Designing a minibinder against a PadR family regulator

The target is regulatory protein PadR, a PadR family transcriptional regulator from Propionibacteriaceae.

Target sequence: MAPNIWPADWQRGILDLCVMRLLSDGPTYGYELASRLTDAGLGEVKGGTLYPLLKRLESAEEVDIEWRPGESGPGRKFYKLNERGHARLRELSEAWERFSSTITRIVNAEQQRTPA

Starting binder, a 69-residue minibinder: MTREEFLELIAEAFRSFERRNGGGDLDEDELEELLEDLDDASEGLDDKDFWDAFDEFDRAAFEAARRRS

The predicted pose of the binder on its target:
């Protein structure tokens, strides 16, 4: 398994935001969520990383849980972002936009200032 | 590792996490490391089987709690 090209600490710090954003699209279950994160380019996101995150969201009452019997086999635990979760997602999204813009300007300022 | 062994290890990890509340800091990093180790040890299970095990653990705990309420 190859590491991502960015520091793991960057991804760990923002994974909550990514998860909550995907949950805002509607109810989903852990395996599907992990697959979507991997498909989005975050590399392999293992269940051992994602499951504690989901438990944390549940404990913070930022998601609601549904047990659905319907897709195939035994019932599955679906996570749905609730009102508190949506409010938190908005807060984190705004913070991320400001943070990422700031970092990008810092990094790009040297490239723009020294054409010599 | 068998599915049953994996489920028991997950359950033990979460019970251990809950027991350490009295030490001040939560041991969330320790729990995450343990679950990542279990994830690595489960290379004989595909991702779907891994998540089925998590769901089975949560379902059992949920049903037990409801029977006592």
């Amino acid at each position: 398994m190859a590491p991502n090209i960015w520091p793991a600490d960057w991804q760990r710090g923002i994974l909550d935001l990514c998860v909550m954003r995907l949950l805002s699209d509607g109810p989903t279950y852990g395996y599907e969520l992990a697959s979507r994160l991997t498909d989005a380019g975050l590399g392999e996101v293992k269940g051992g990383t994602l499951y504690p995150l989901l438990k944390r969201l549940e404990s913070a009452e930022e998601v609601d849980i549904e047990w659905r019997p319907g897709e195939s086999g035994p019932g599955r635990k679906f996570y749905k972002l609730n009102e508190r979760g949506h409010a938190r997602l908005r807060e984190l999204s705004e913070a991320w936009e400001r943070f990422s813009s700031t970092i990008t300007r810092i990094v790009n300022a040297e490239q723009q200032r020294t054409p010599a | 590792m068998t599915r049953e062994e994996f489920l028991e290890l997950i359950a033990e990890a979460f019970r251990s996490f809950e027991r350490r509340n009295g030490g001040g800091d939560l041991d969330e990093d320790e729990l995450e490391e343990l679950l990542e180790d279990l994830d690595d040890a489960s290379e004989g299970l595909d991702d779907k089987d891994f998540w089925d095990a998590f769901d089975e653990f949560d379902r059992a705990a949920f049903e037990a709690a409801r029977r006592r309420s």

Every structure and binding outcome here is a prediction from a computed model, not a measurement.

Step 1. Problem: The starting binder receives A41→L in helix 2 and K48→E in helix 3. What follows? Solution: Predicted binding is essentially unchanged. One change adds hydrophobic bulk and the other reverses a charge, but the model cannot place the binder reliably with or without them. The starting design remains the current lead.

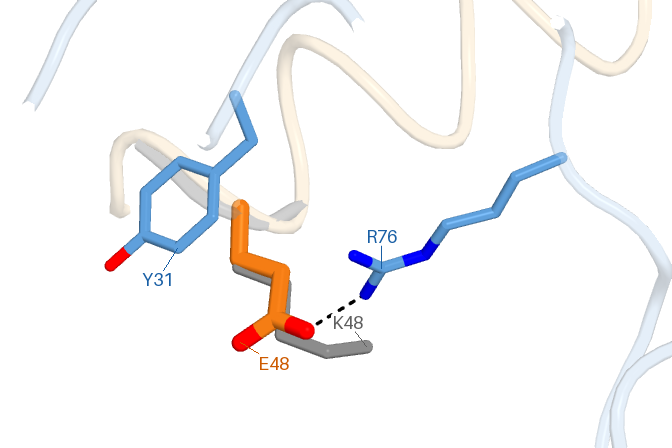
Binder K48→E with target Y31 and R76; in the close-ups, the old side chain is gray, the new one orange and target residues blue. Only one of the repeated predictions is pictured each time, with dashes for its possible hydrogen bonds; only those that persist from model to model count as bonds in the text.

Step 2. Problem: How does the binder fare with K48→E and F54→N, both in helix 3? Solution: The pair brings a predicted loss and is dropped. Trading an aromatic ring for a small polar amide removes hydrophobic surface, which may matter, but neither design has a dependable placement from which to read a cause.

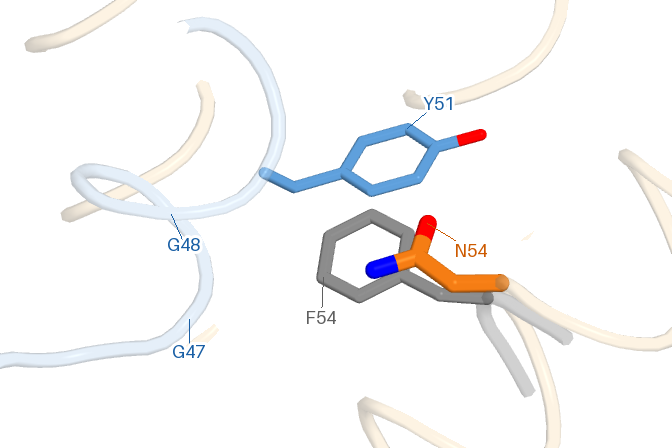
Binder F54→N with target G47, G48 and Y51.

Step 3. Problem: Helix 3 of the binder takes K48→G and D58→Y. What is the effect? Solution: A predicted loss results, so neither is kept. Glycine tends to loosen helices, and tyrosine replaces a charge with a bulky ring. With the binding position still uncertain, neither can be singled out.

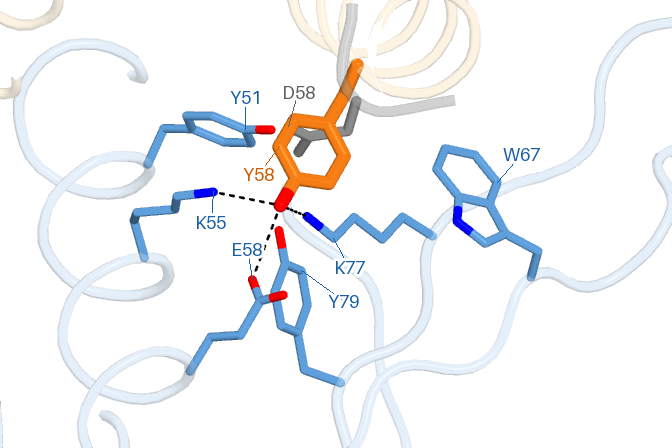
Binder D58→Y with target Y51, K55, E58, W67, K77 and Y79.

Step 4. Problem: What comes of two tyrosines in binder helix 3, D47→Y and R59→Y? Solution: The prediction stays about level, and the current lead stands. Tyrosine offers both a broad ring and a hydrogen-bonding group, yet these two do not settle the binder onto the target.

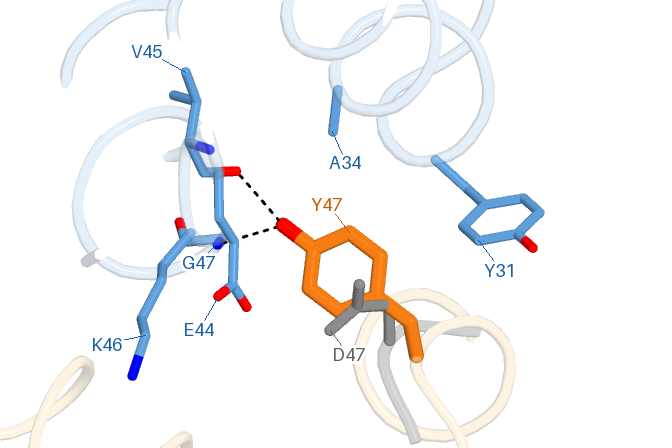
Binder D47→Y with target Y31, A34, E44, V45, K46 and G47.

Step 5. Problem: What does D55→N, in binder helix 3, do by itself? Solution: It makes no appreciable predicted difference and is set aside. The side chain keeps its shape and loses its charge, while the binder's placement remains unresolved.

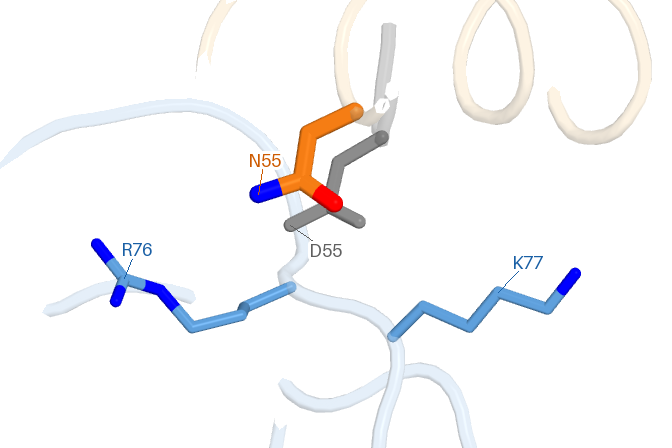
Binder D55→N with target R76 and K77.

Step 6. Problem: In binder helix 2, L35→Y swaps an aliphatic side chain for an aromatic one. How does the design respond? Solution: The predicted gain is large, and this becomes the current lead. Where the leucine design had no reliable placement, Y35 now rests against G48, Y51 and P52 of a target helix. Glycine leaves the backbone exposed, and proline and tyrosine are good partners for a ring, so this patch plausibly suits a flat side chain that can anchor the binder.

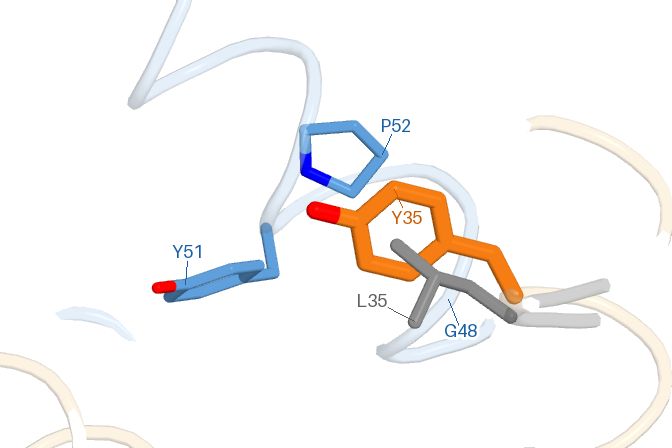
Binder L35→Y with target G48, Y51 and P52.

Step 7. Problem: With Y35 in place, what does F54→A in binder helix 3 do? Solution: It causes a large predicted loss and is discarded. Alanine still touches target Y51, as phenylalanine did, but the surroundings shift. Binder Y35 loses target G48 and Y51, and binder D39 loses its hydrogen bond to the G48 backbone. New contacts from binder F14 to target K55, and from binder F50 to target G48 and Y51, do not compensate. The F54 ring seems to help hold the interface in register.

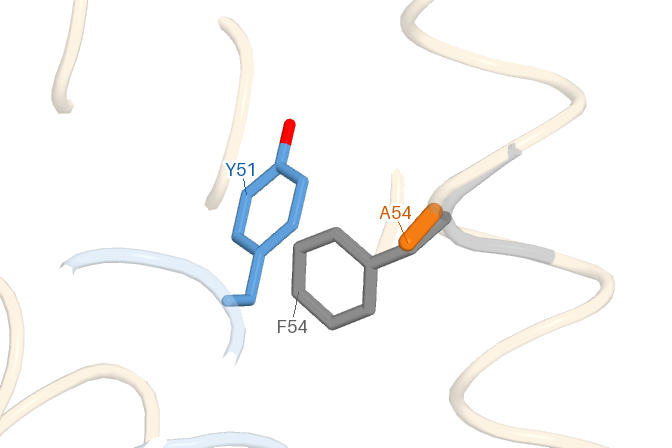
Binder F54→A with target Y51.

Step 8. Problem: Binder helix 2 receives D39→Y. What happens? Solution: The model predicts a large loss, so aspartate stays. D39 lies against target K46 and G48 and hydrogen-bonds to the G48 backbone. Tyrosine keeps the K46 contact and finds a hydrogen bond to target E44, but gives up G48. A short side chain that accepts a backbone hydrogen bond apparently fits this spot better.

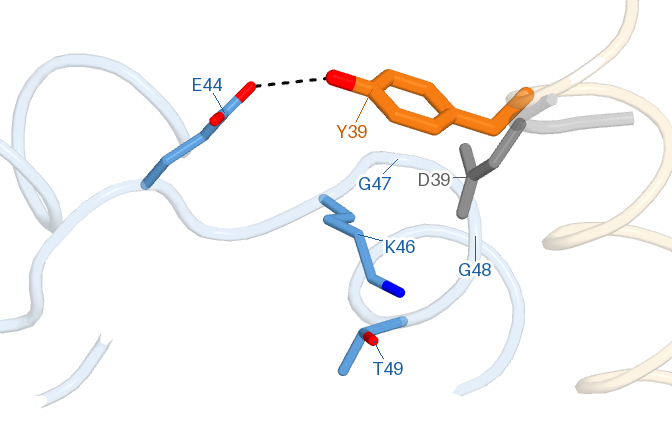
Binder D39→Y with target E44, K46, G47, G48 and T49.

Step 9. Problem: How does F54→E in binder helix 3 compare with the current lead? Solution: It is rejected with a large predicted loss. Phenylalanine sits against target Y51, whereas the glutamate design has no dependable placement at all. A charged group is probably a poor substitute for that contact between rings.

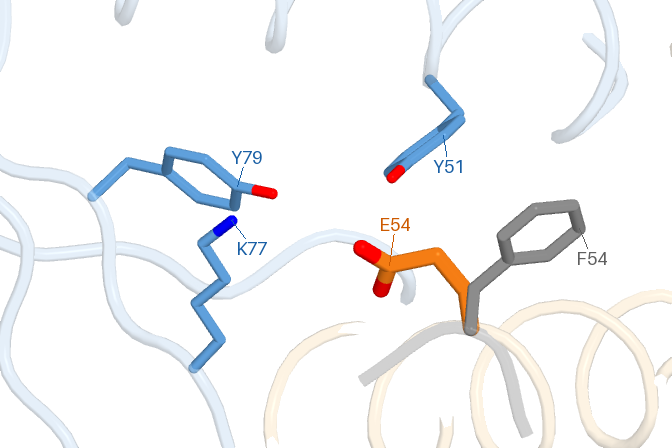
Binder F54→E with target Y51, K77 and Y79.

Step 10. Problem: What results from R3→Q in binder helix 1 together with E56→L in helix 3? Solution: The pair suffers a large predicted loss and is not carried forward. Position 3 has no consistent target contact in either form, and leucine at 56 touches target P74 just as glutamate did. The contacts do not explain this result.

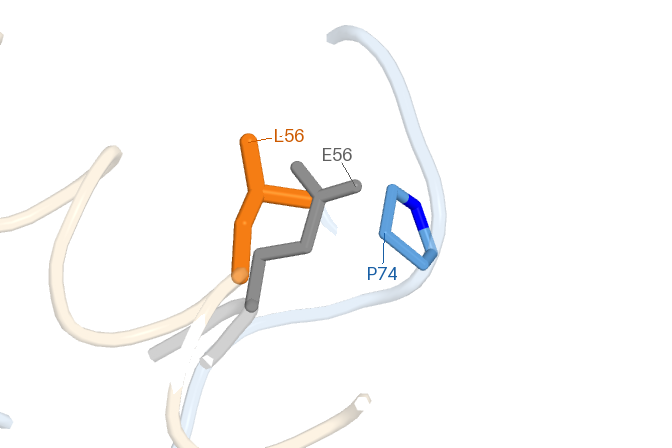
Binder E56→L with target P74.

Step 11. Problem: Two aspartates in binder helix 3 are replaced, D47→G and D55→Y. What is the outcome? Solution: A large predicted loss leaves the current lead in place. Before the changes, D47 touches target Y31, while D55 lies along target K77 and hydrogen-bonds to its backbone. Afterward the binder cannot be placed reliably. Removing one side chain, enlarging the other, or both could be responsible.

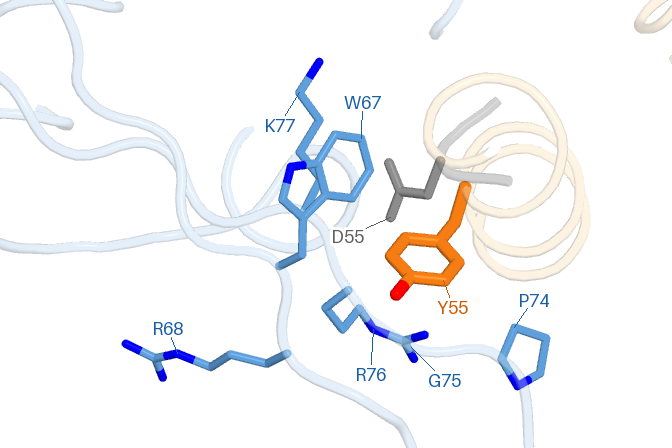
Binder D55→Y with target W67, R68, P74, G75, R76 and K77.

Step 12. Problem: What does the hydrophobic substitution F54→M do in binder helix 3? Solution: It gives a predicted loss, milder than with alanine or glutamate, and is dropped. Methionine retains contact with target Y51. However, binder D52 loses its salt bridge to target R76, binder D55 no longer nestles against target K77, and binder D58 comes near the like-charged target E58. A flexible chain may only partly replace the support of a rigid ring.

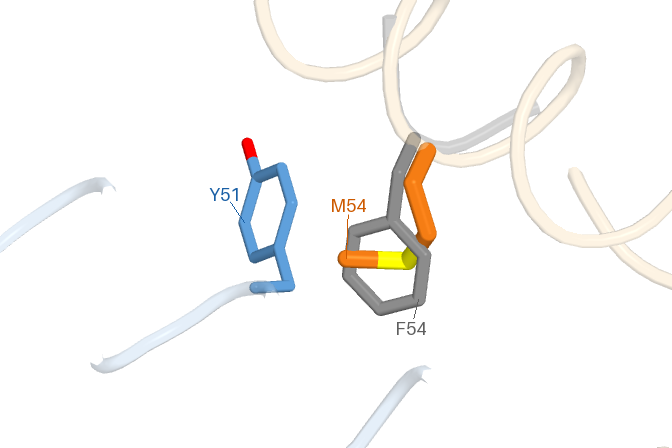
Binder F54→M with target Y51.

Step 13. Problem: K48→E in binder helix 3 is now tried alone on the current lead. What does it do? Solution: The predicted result is a tie, and the change is not adopted. Lysine touches target Y31 and sits near the positive target R76. Glutamate keeps Y31, meets R76 and forms a salt bridge with it. That looks favorable, but the cost of shedding water from charged groups may offset the attraction.

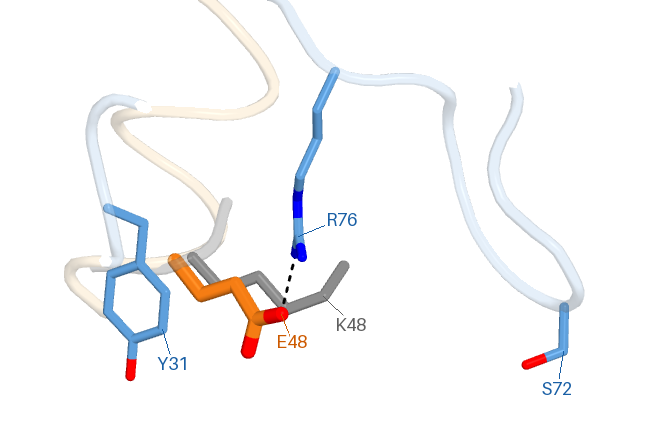
Binder K48→E with target Y31, S72 and R76.

Step 14. Problem: Binder helix 3 takes D47→L and F57→W. How does this pair perform? Solution: The predicted loss is large, and both are discarded. In the current lead, D47 contacts target Y31 and F57 only grazes target Y51. With leucine and tryptophan, the binder's placement becomes uncertain. As in step 11, D47 is replaced alongside another residue, so its own role is unresolved.

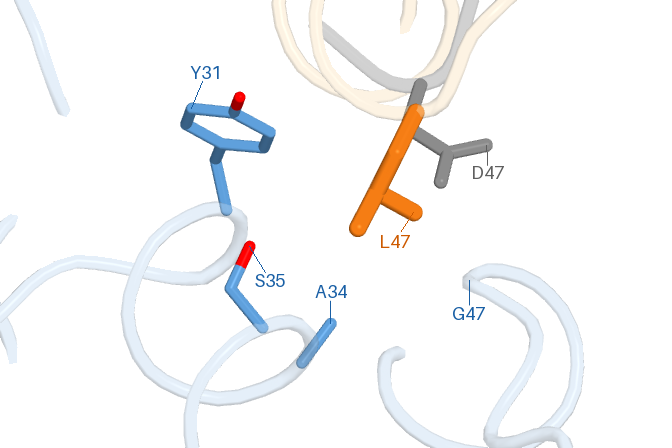
Binder D47→L with target Y31, A34, S35 and G47.

Step 15. Problem: What happens when K48→E is combined with F50→W in binder helix 3? Solution: The pair yields a predicted gain and becomes the current lead. E48 again touches target Y31 and forms a salt bridge with target R76. At position 50, phenylalanine reached only target G47, while tryptophan covers G47, G48 and Y51. The gain comes even though binder D58 eases away from target Y51 and nears target E58. Since K48→E alone was neutral, the broader ring is the likely source, although it may need E48 beside it.

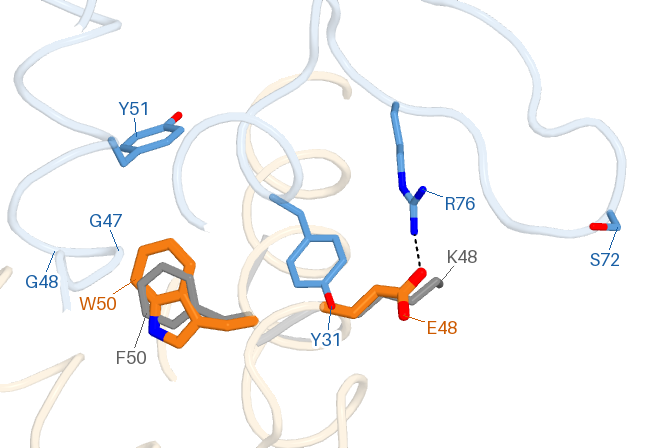
Binder K48→E and F50→W with target Y31, G47, G48, Y51, S72 and R76.

Step 16. Problem: With E48 and W50 present, how does F54→A fare in binder helix 3? Solution: The outcome is a predicted loss, so F54 is retained. Alanine still touches target Y51, and contacts appear from binder E28, L31 and D58 to target R56, P52 and Y51, respectively. These apparently cannot replace the ring. The loss is smaller than in step 7, perhaps because W50 now shares the work at target Y51.

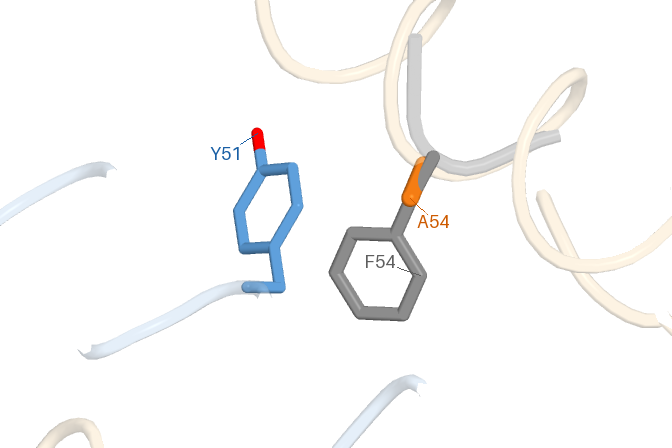
Binder F54→A with target Y51.

The best design comes from step 15 and carries L35→Y, K48→E and F50→W. It shows a large predicted gain over the start and a confidently modelled interface.

Final sequence: MTREEFLELIAEAFRSFERRNGGGDLDEDELEELYEDLDDASEGLDDEDWWDAFDEFDRAAFEAARRRS

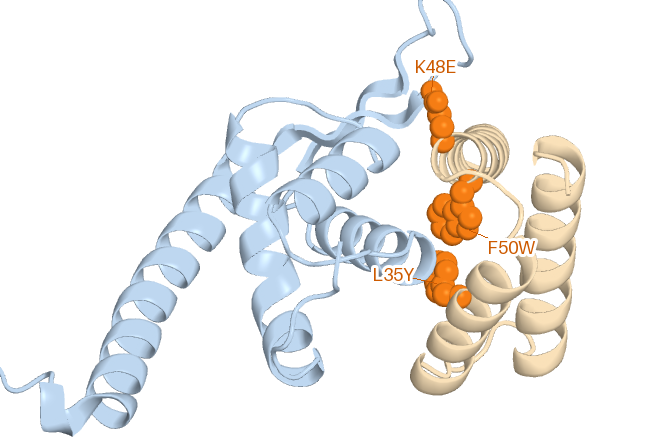
The whole final complex, with the target pale blue, the binder pale orange and side chains that differ from the start as orange spheres.

What does this target want from a binder? The predictions favor aromatic side chains around target G47, G48, Y51 and P52: tyrosine at binder position 35, tryptophan at 50 and phenylalanine at 54. Binder W51, never varied, also lies against target G30, Y31, G47, L50, Y51 and L54.

Around these rings, the model favors keeping short polar side chains. Binder D39 and D55 hydrogen-bond to the backbones of target G48 and K77, with direct support for aspartate only at 39. Binder E48 and D52 pair with target R76, and binder D58 hydrogen-bonds to target Y51 and pairs with target K55 and K77. Binder D47 and R59 rest on target Y31 and W67, respectively.

The predictions argue against small, charged or flexible replacements for binder F54 and against tyrosine at 39. They also suggest caution at 47, 55, 56 and 57, where the losses come from paired changes. An added salt bridge or extra contacts need not improve predicted binding, especially when an existing ring or backbone hydrogen bond is given up.